The starting design is a 94-residue helical minibinder that rests mainly through its second and third helices on the target, a CDI immunity protein domain-containing protein from Ruminococcus.

Target: MVYKDRDISPEARKFYRMLKARPAQFLGCECITFLRTYMDGMVTADRLFNGTKNIIIPYGFTDFVEWYYGDNTCQDCFECVLKAEVDEKKALDKWFSLLDEYLTALGYDPIEMIQQ

Starting design: VIELLRRLLEESGGDGYRTFRRFLRSMRRAIRRSEARGKHISTADMAALFVAAESFELDMNEGDDPDEAIEFLARAVDEFFERNGLSVSDLVLD

In silico complex, binder last:
């Protein structure tokens, strides 16, 4: 099988748009650490209840983030961004910026899409 | 590249994760050396390589067709090499 379409699920795109608009409402705090916990829960739920049917974090994103910072010692992409940015809110904003950059590099739409 | 991937898989006893780790590490080294010599490798090419590498790991661990997974990764890596002036000889395997 050829893996050509590795875009994130439309449901994940909707969630990311809502989260970027109102992060404290969804996470309880504008913190990348809270994002990590929330995303871990979403991924686990997809695995347990849907059989891993959704792409929530794009394939290869942790490798991309490690490449971006030149740091291959992190356990996941969230730790890598927080380590480099230090500030929880700056790291959260940077994580989304890196996600947009990665999706664009793969030929997909960034999360920030204006619905008209 | 397909012969190299099959050899690594055999050396790893069919372990897709171990094969993936050895291969990706050698690729990263070769890419870093190329960039140190002034070669620019596009973000799009890097992203495509990272997607292919993780897709391979998942296919080998989750058990579709291992030959097809190897062929797909080999094709993606051959394309990456051709676009960026690299070859199997640039890889240093431990």
């Amino acid at each position: 099988m050829v893996y050509k379409d590795r875009d994130i699920s439309p449901e994940a795109r909707k969630f990311y748009r809502m989260l970027k608009a109102r992060p404290a409402q969804f996470l309880g705090c504008e913190c990348i650490t809270f994002l990590r916990t929330y995303m871990d829960g979403m991924v686990t739920a997809d695995r347990l209840f849907n059989g891993t049917k959704n792409i929530i974090i794009p394939y290869g994103f942790t490798d991309f983030v490690e490449w971006y910072y030149g740091d291959n010692t992190c356990q996941d992409c969230f730790e890598c961004v927080l380590k480099a940015e230090v500030d929880e809110k700056k790291a959260l904003d940077k994580w989304f910026s890196l996600l947009d950059e990665y999706l664009t590099a793969l030929g997909y739409d960034p999360i920030e899409m204006i619905q008209q | 590249v397909i012969e190299l991937l099959r050899r690594l898989l055999e050396e790893s006893g069919g372990d897709g994760y171990r094969t993936f780790r050895r291969f990706l590490r050698s690729m990263r080294r070769a890419i870093r050396r190329s960039e140190a010599r002034g070669k620019h490798i596009s973000t799009a090419d890097m992203a495509a390589l990272f997607v292919a590498a993780e897709s391979f790991e998942l296919d080998m661990n989750e058990g579709d067709d291992p030959d097809e997974a190897i062929e797909f990764l080999a094709r993606a890596v051959d394309e990456f090499f051709e676009r960026n002036g690299l070859s199997v000889s640039d890889l240093v395997l431990d």

All structures and outcomes here are computed predictions, and none was measured.

On binder helix 3, Phe50 lies against target Gly60, Asp63, Phe64 and Trp67, while binder Thr43, Ala47 and Val51 cover a patch that includes target Tyr102, Ala105 and Leu106. Binder Ile31, Arg32, Glu35 and Met46 gather around target Trp67. Binder Arg28 forms salt bridges with target Asp63 and Glu66, and binder Phe72 meets target Tyr3. Each mutant is built from and compared with the reference, the best binder so far.

What do E35S in helix 2 and E68D in helix 4 do?

Result: Predicted binding is weaker. Binder Glu35 lies against target Trp67, which serine hardly reaches, and binder Asp68 lacks the glutamate's faint contact with target Met1. Both new side chains are shorter, and reduced cover of the tryptophan ring may be the cost.

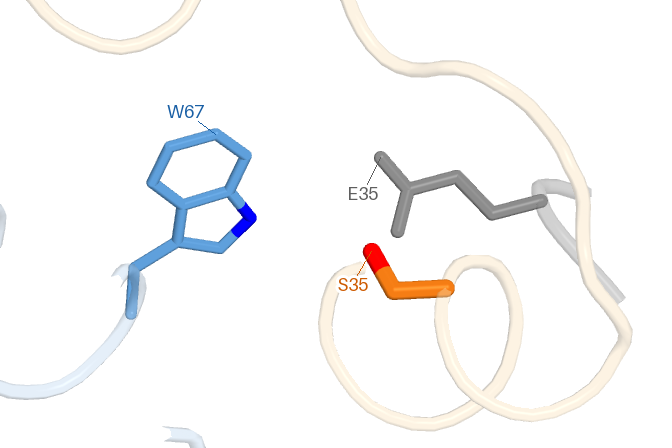
E35S is shown beside target Trp67, with the old side chain in gray, the new one in orange and the target in blue. The close-ups each come from a single predicted structure, whose polar contacts are dashed; the discussion ignores those that don't recur across predictions.

How does the binder fare with M46R and D59S, both in helix 3?

Result: This mutant comes out far behind in the prediction and cannot be placed reliably on the target. Binder Met46 touches target Trp67, whereas binder Asp59 has no lasting contact. A long, charged side chain at position 46 is thus the likelier cause, though the changes are not separated.

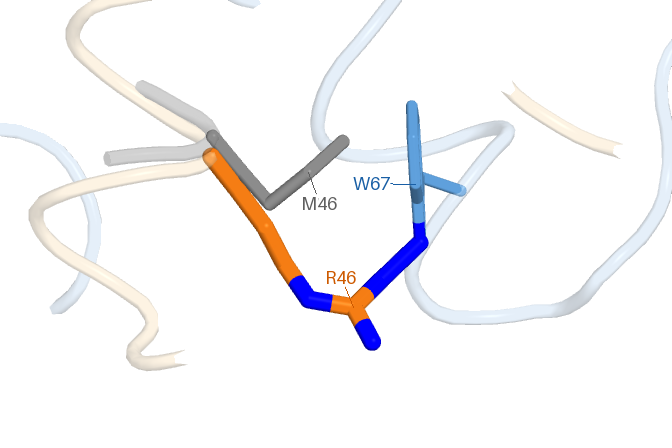
M46R is shown with target Trp67.

What follows from F50I and D59G in the same helix?

Result: The pair is computed to be unfavorable. Binder Ile50 keeps the phenylalanine's partners, and Gly59 grazes target Tyr3. However, binder Arg28 loses its salt bridge to target Asp63, and binder Glu35 leaves target Trp67. Isoleucine may fill the site less well than a flat ring, and glycine may loosen the helix.

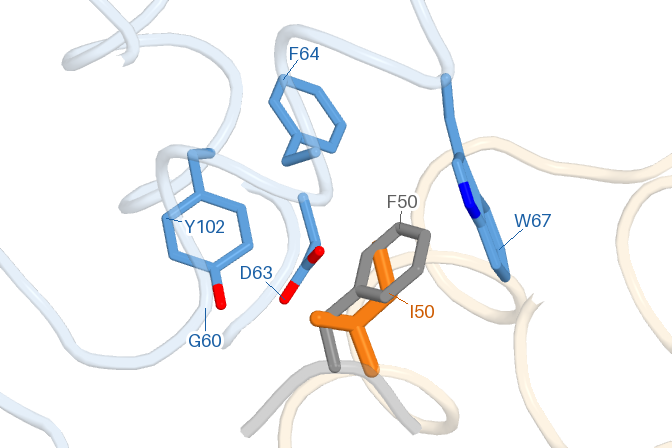
F50I is shown among target Gly60, Asp63, Phe64, Trp67 and Tyr102.

What if helix 3 takes F50Q, V51I and E54Y together?

Result: Predicted binding is much weaker, with no dependable model of the complex. All three positions are in the reference's interface, binder Val51 against target Arg6 and Leu106, and binder Glu54 hydrogen-bonded to the backbone of target Gly60. Polar glutamine plausibly suits the aromatic site poorly, but the bulky tyrosine could also interfere.

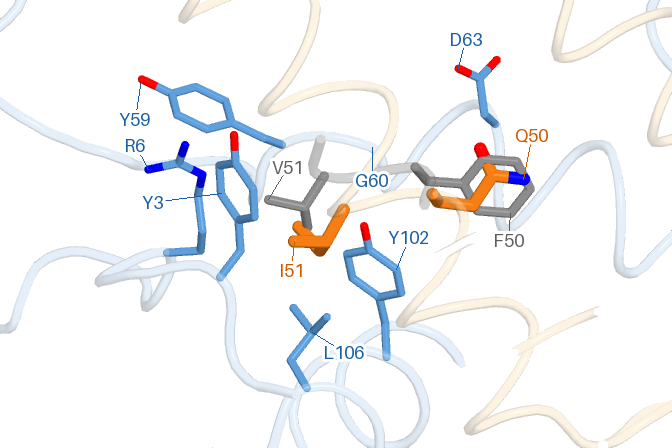
F50Q and V51I are shown with target Tyr3, Arg6, Tyr59, Gly60, Asp63, Tyr102 and Leu106.

How do two leucines, E35L and F50L, compare with the reference?

Result: They are computed to be strongly unfavorable, and the binder's placement becomes uncertain. Both original side chains touch target Trp67. Leucine keeps binder position 50 hydrophobic, which suggests that size and shape matter there too, although E35L may share the blame.

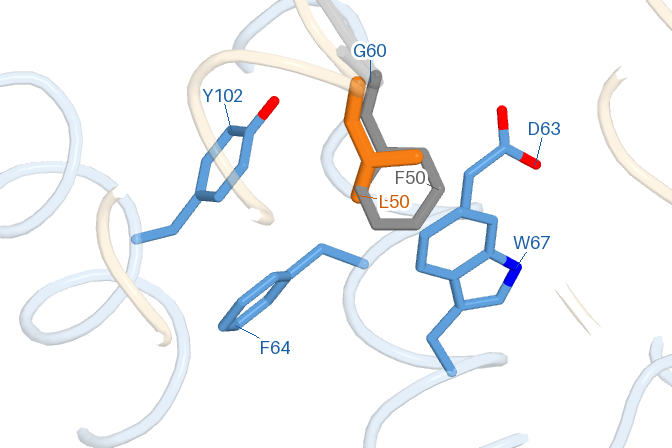
F50L is shown with target Gly60, Asp63, Phe64, Trp67 and Tyr102.

What happens with M46V in helix 3 and F72L in helix 4?

Result: Predicted binding is weaker. Binder Val46 still meets target Trp67, but binder Ile31 and Glu35 both come away from that ring. Binder Leu72 trades the phenylalanine's packing against target Tyr3 for a backbone hydrogen bond. Short, branched valine may support the cluster around the tryptophan less well than methionine, though neither change is tested alone.

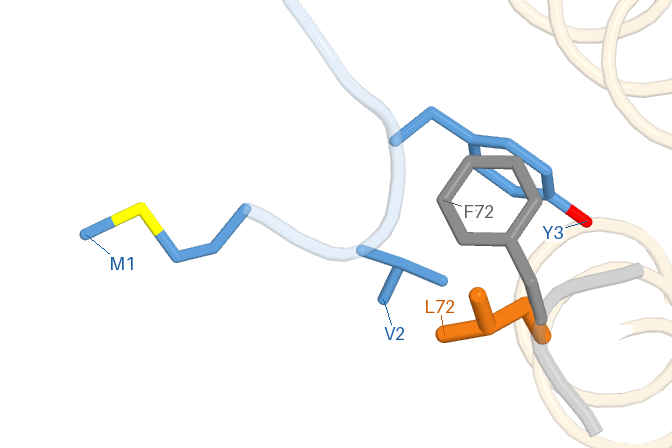
F72L is shown with target Met1, Val2 and Tyr3.

What is the effect of F50N with E68M?

Result: The mutant falls far behind in the prediction, and no trustworthy arrangement emerges. Binder Glu68 only brushes target Met1, so suspicion falls on the binder's small, polar Asn50, which probably cannot replace a ring against target Phe64 and Trp67.

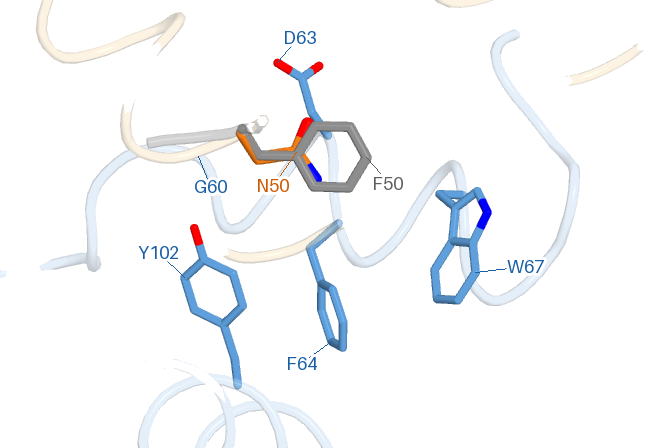
F50N is shown with target Gly60, Asp63, Phe64, Trp67 and Tyr102.

What comes of L24M in helix 2 and A76L in helix 4?

Result: Predicted binding is stronger, and this mutant becomes the reference. Binder Leu24 grazes target Asp63, while methionine there has no lasting contact. Binder Leu76 just reaches target Met1, which alanine does not. Elsewhere, binder Glu35 switches from packing against target Trp67 to hydrogen bonding with it, binder Ile31 leaves that ring, and binder Arg28 loses its salt bridge to target Glu66. These contacts do not clearly explain the gain.

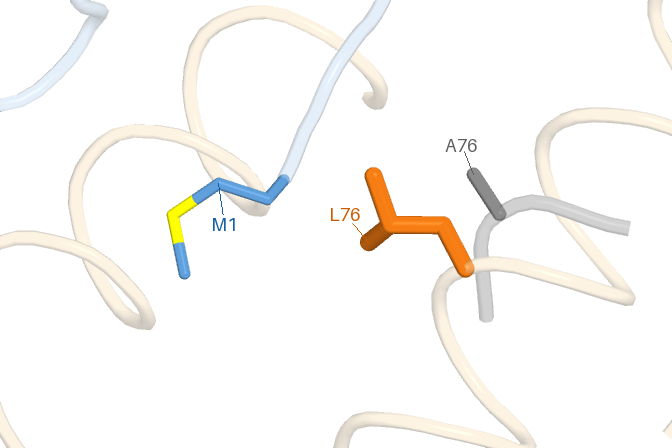
A76L is shown beside target Met1.

How do A44V and A47F, a turn apart in helix 3, affect the design?

Result: Together they are computed to be strongly unfavorable. Binder Ala47 fits against target Tyr102, Ala105 and Leu106. Phenylalanine gives up the last of these and reaches target Phe64 and Trp67, while binder Thr43 loses its hold on that Phe64 and binder Glu35 its hydrogen bond to the tryptophan. Binder Val44 lacks alanine's light touch on target Ala105. Although contacts form elsewhere, the new ring may be too large for a spot where the helices lie close.

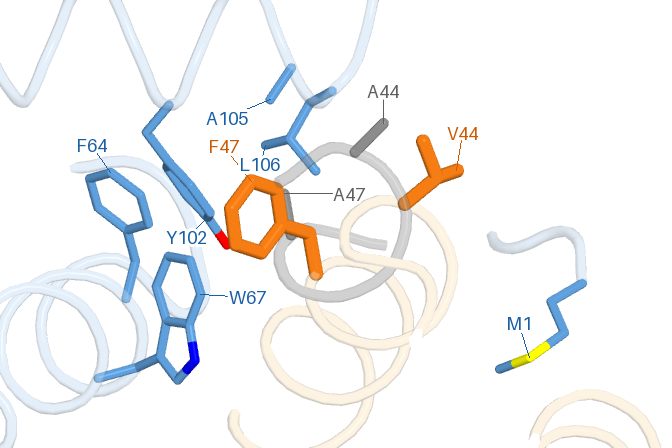
A47F and A44V are shown with target Met1, Phe64, Trp67, Tyr102, Ala105 and Leu106.

What about F20E, A44S and F72L, spread over helices 2, 3 and 4?

Result: The mutant comes out ahead in the prediction, and all three changes pass into the reference. Binder Ser44 hydrogen-bonds to the backbone of target Ala105, and binder Ile31, Arg32 and Glu35 settle against target Trp67. These gains may outweigh two apparent costs: binder Glu20 puts a negative charge near target Asp63, which phenylalanine only brushes, and binder Leu72 merely grazes target Lys4, whereas Phe72 covers target Val2 and Tyr3. No single change can be credited.

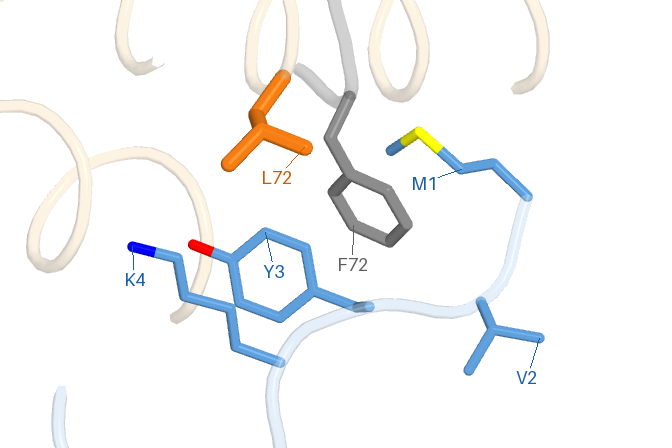
F72L is shown with target Met1, Val2, Tyr3 and Lys4.

What do two charged residues in helix 3, from A52R and F56E, do?

Result: Predicted binding is much weaker. Binder Arg52 meets target Tyr3 as alanine does, while Glu56 loses the phenylalanine's faint contact with it. Farther off, binder Ile31, Arg32 and Glu35 all stop packing against target Trp67, and binder Glu54 comes near the like charge of target Asp63. The local changes seem too small for the effect, so the new charges may disturb how the binder sits.

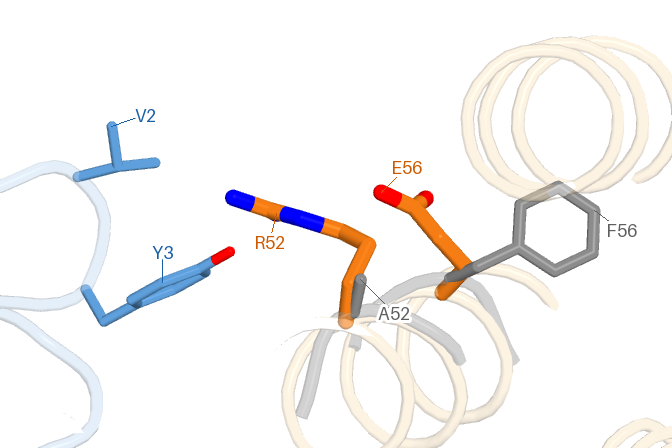
A52R and F56E are shown with target Val2 and Tyr3.

How does F50D fare when paired with F56W?

Result: The combination is computed to be strongly unfavorable, and the binder finds no reliable position. Binder Phe56 only skims target Tyr3, whereas binder Phe50 is central. Aspartate there removes the ring and would bring a negative charge close to target Asp63, making it the likelier cause.

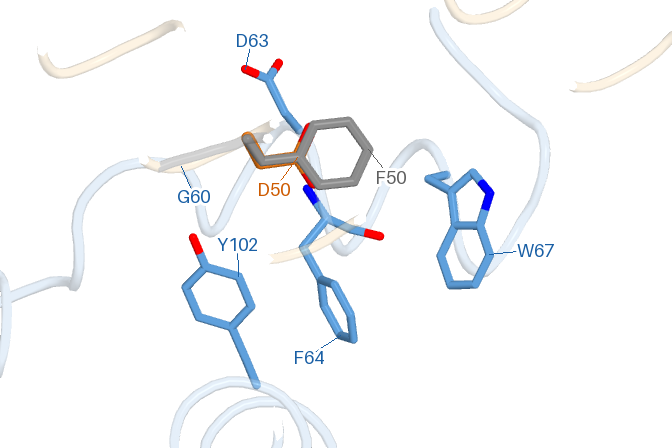
F50D is shown with target Gly60, Asp63, Phe64, Trp67 and Tyr102.

What follows from A48D and A52W in helix 3, with R75L in helix 4?

Result: Predicted binding is about the same, and the reference stays. Binder Asp48 exchanges a slight contact with target Leu106 for a salt bridge to target Arg6. Binder Trp52 rests on target Tyr3 as alanine does, and position 75 remains out of contact. Binder Leu72 gains target Met1, but binder Ser55 loses its hydrogen bond to target Arg6, and binder Glu35 and Glu79 leave target Trp67 and Met1 respectively. Gains and losses appear to cancel.

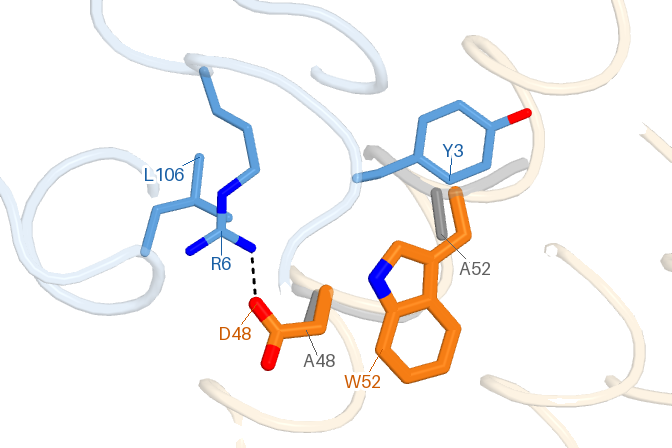
A48D and A52W are shown with target Tyr3, Arg6 and Leu106.

What is the effect of M46Y together with L76M?

Result: In the prediction this mutant comes out far behind. Both positions keep their partners, binder Tyr46 on target Trp67 and binder Met76 on target Met1 and Tyr3. Binder Arg28 regains its salt bridge to target Glu66, while binder Glu35 and Glu79 lose their packing. The contacts hardly explain so large a drop, though a stiff ring may fit position 46 less well than a flexible chain.

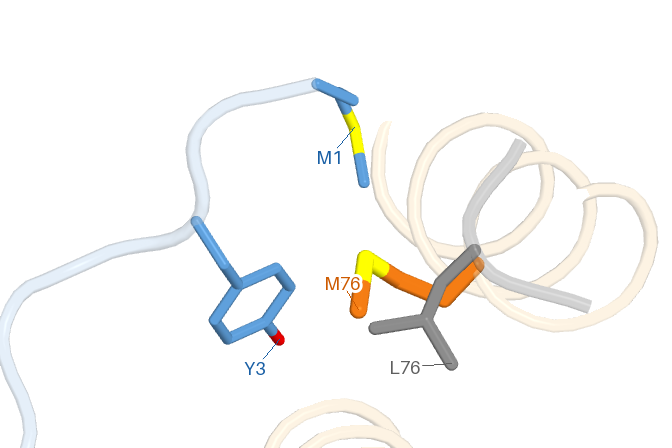
L76M is shown with target Met1 and Tyr3.

What if helix 3 takes S44F and V51I?

Result: The pair is computed to be roughly neutral and is not kept. Binder Phe44 gives up the serine's hydrogen bond to target Ala105 and lies against target Val2. Binder Ile51 keeps valine's partners, adding target Tyr59 and a backbone hydrogen bond to target Tyr102. At target Trp67, binder Ile31 and Glu35 lose their packing, though the glutamate gains a hydrogen bond. The new contacts may simply offset those lost.

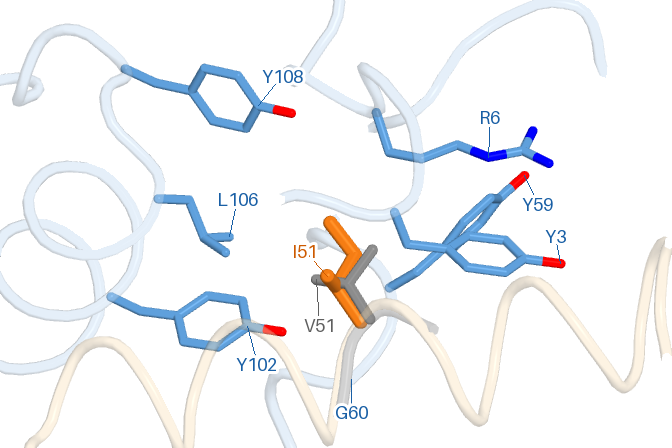
V51I is shown with target Tyr3, Arg6, Tyr59, Gly60, Tyr102, Leu106 and Tyr108.

How does the binder respond to M46Q and L72F, which restores the original residue at 72?

Result: Predicted binding is stronger, and this mutant becomes the reference. The binder shifts on the target. Its Gln46 keeps methionine's contact with target Trp67 and adds target Tyr68, while binder Phe72 covers target Met1 and Tyr3 instead of grazing target Lys4. Binder Met24 and Arg28 now engage target Trp67 as binder Arg32 and Glu35 stop packing there, and binder Glu20 moves clear of target Asp63. Glutamine is uncharged, flexible and close to methionine in length, which may set it apart from arginine, valine and tyrosine, but the restored ring could equally contribute.

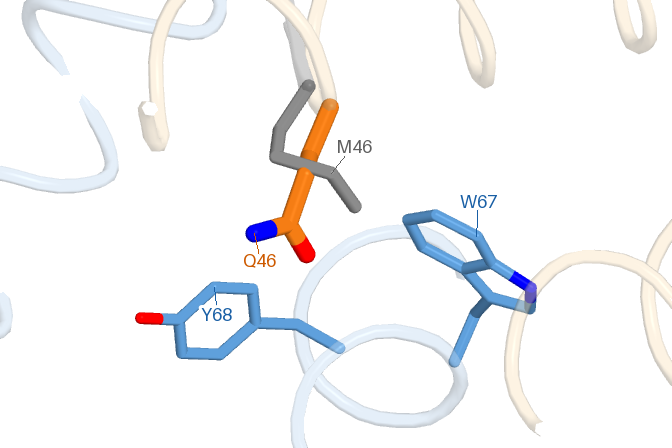
M46Q is shown with target Trp67 and Tyr68, the old binder laid onto the new pose.

This last mutant is the best overall, far ahead of the start in the prediction and with a confidently modelled interface. It carries F20E, L24M, A44S, M46Q and A76L.

Final design: VIELLRRLLEESGGDGYRTERRFMRSMRRAIRRSEARGKHISTSDQAALFVAAESFELDMNEGDDPDEAIEFLARLVDEFFERNGLSVSDLVLD

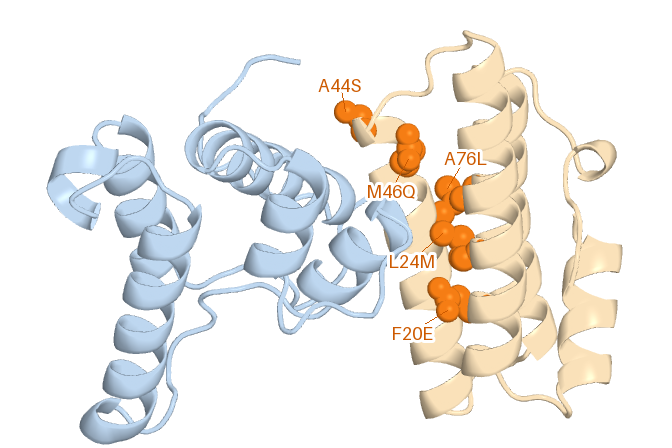
The final complex is shown with the target in pale blue, the binder in pale orange and the side chains that differ from the start as orange spheres.

The predictions favor a binder that covers the target's aromatic patch of Phe64, Trp67 and Tyr102. Phenylalanine at binder position 50 appears to be the anchor, since every mutant replacing it falls behind, although always alongside other changes. Around target Trp67, the favored design has a flexible, uncharged side chain of medium length at binder position 46, supported by binder Met24, Arg28, Ile31 and Leu49.

Along the neighboring target helix, the predictions favor a small residue at binder position 47 and a branched hydrophobic one at 51, with binder Ser44 hydrogen-bonding to target Glu101 in the final model. Near the start of the target chain, binder Glu54 pairs with target Arg6, and a hydrophobic residue at binder position 72, finally phenylalanine, covers target Met1 and Tyr3. The choices to avoid, as far as combined changes can show, are smaller or polar residues at binder position 50, arginine, valine or tyrosine at 46, a large ring at 47, and added charges at 52 and 56 together.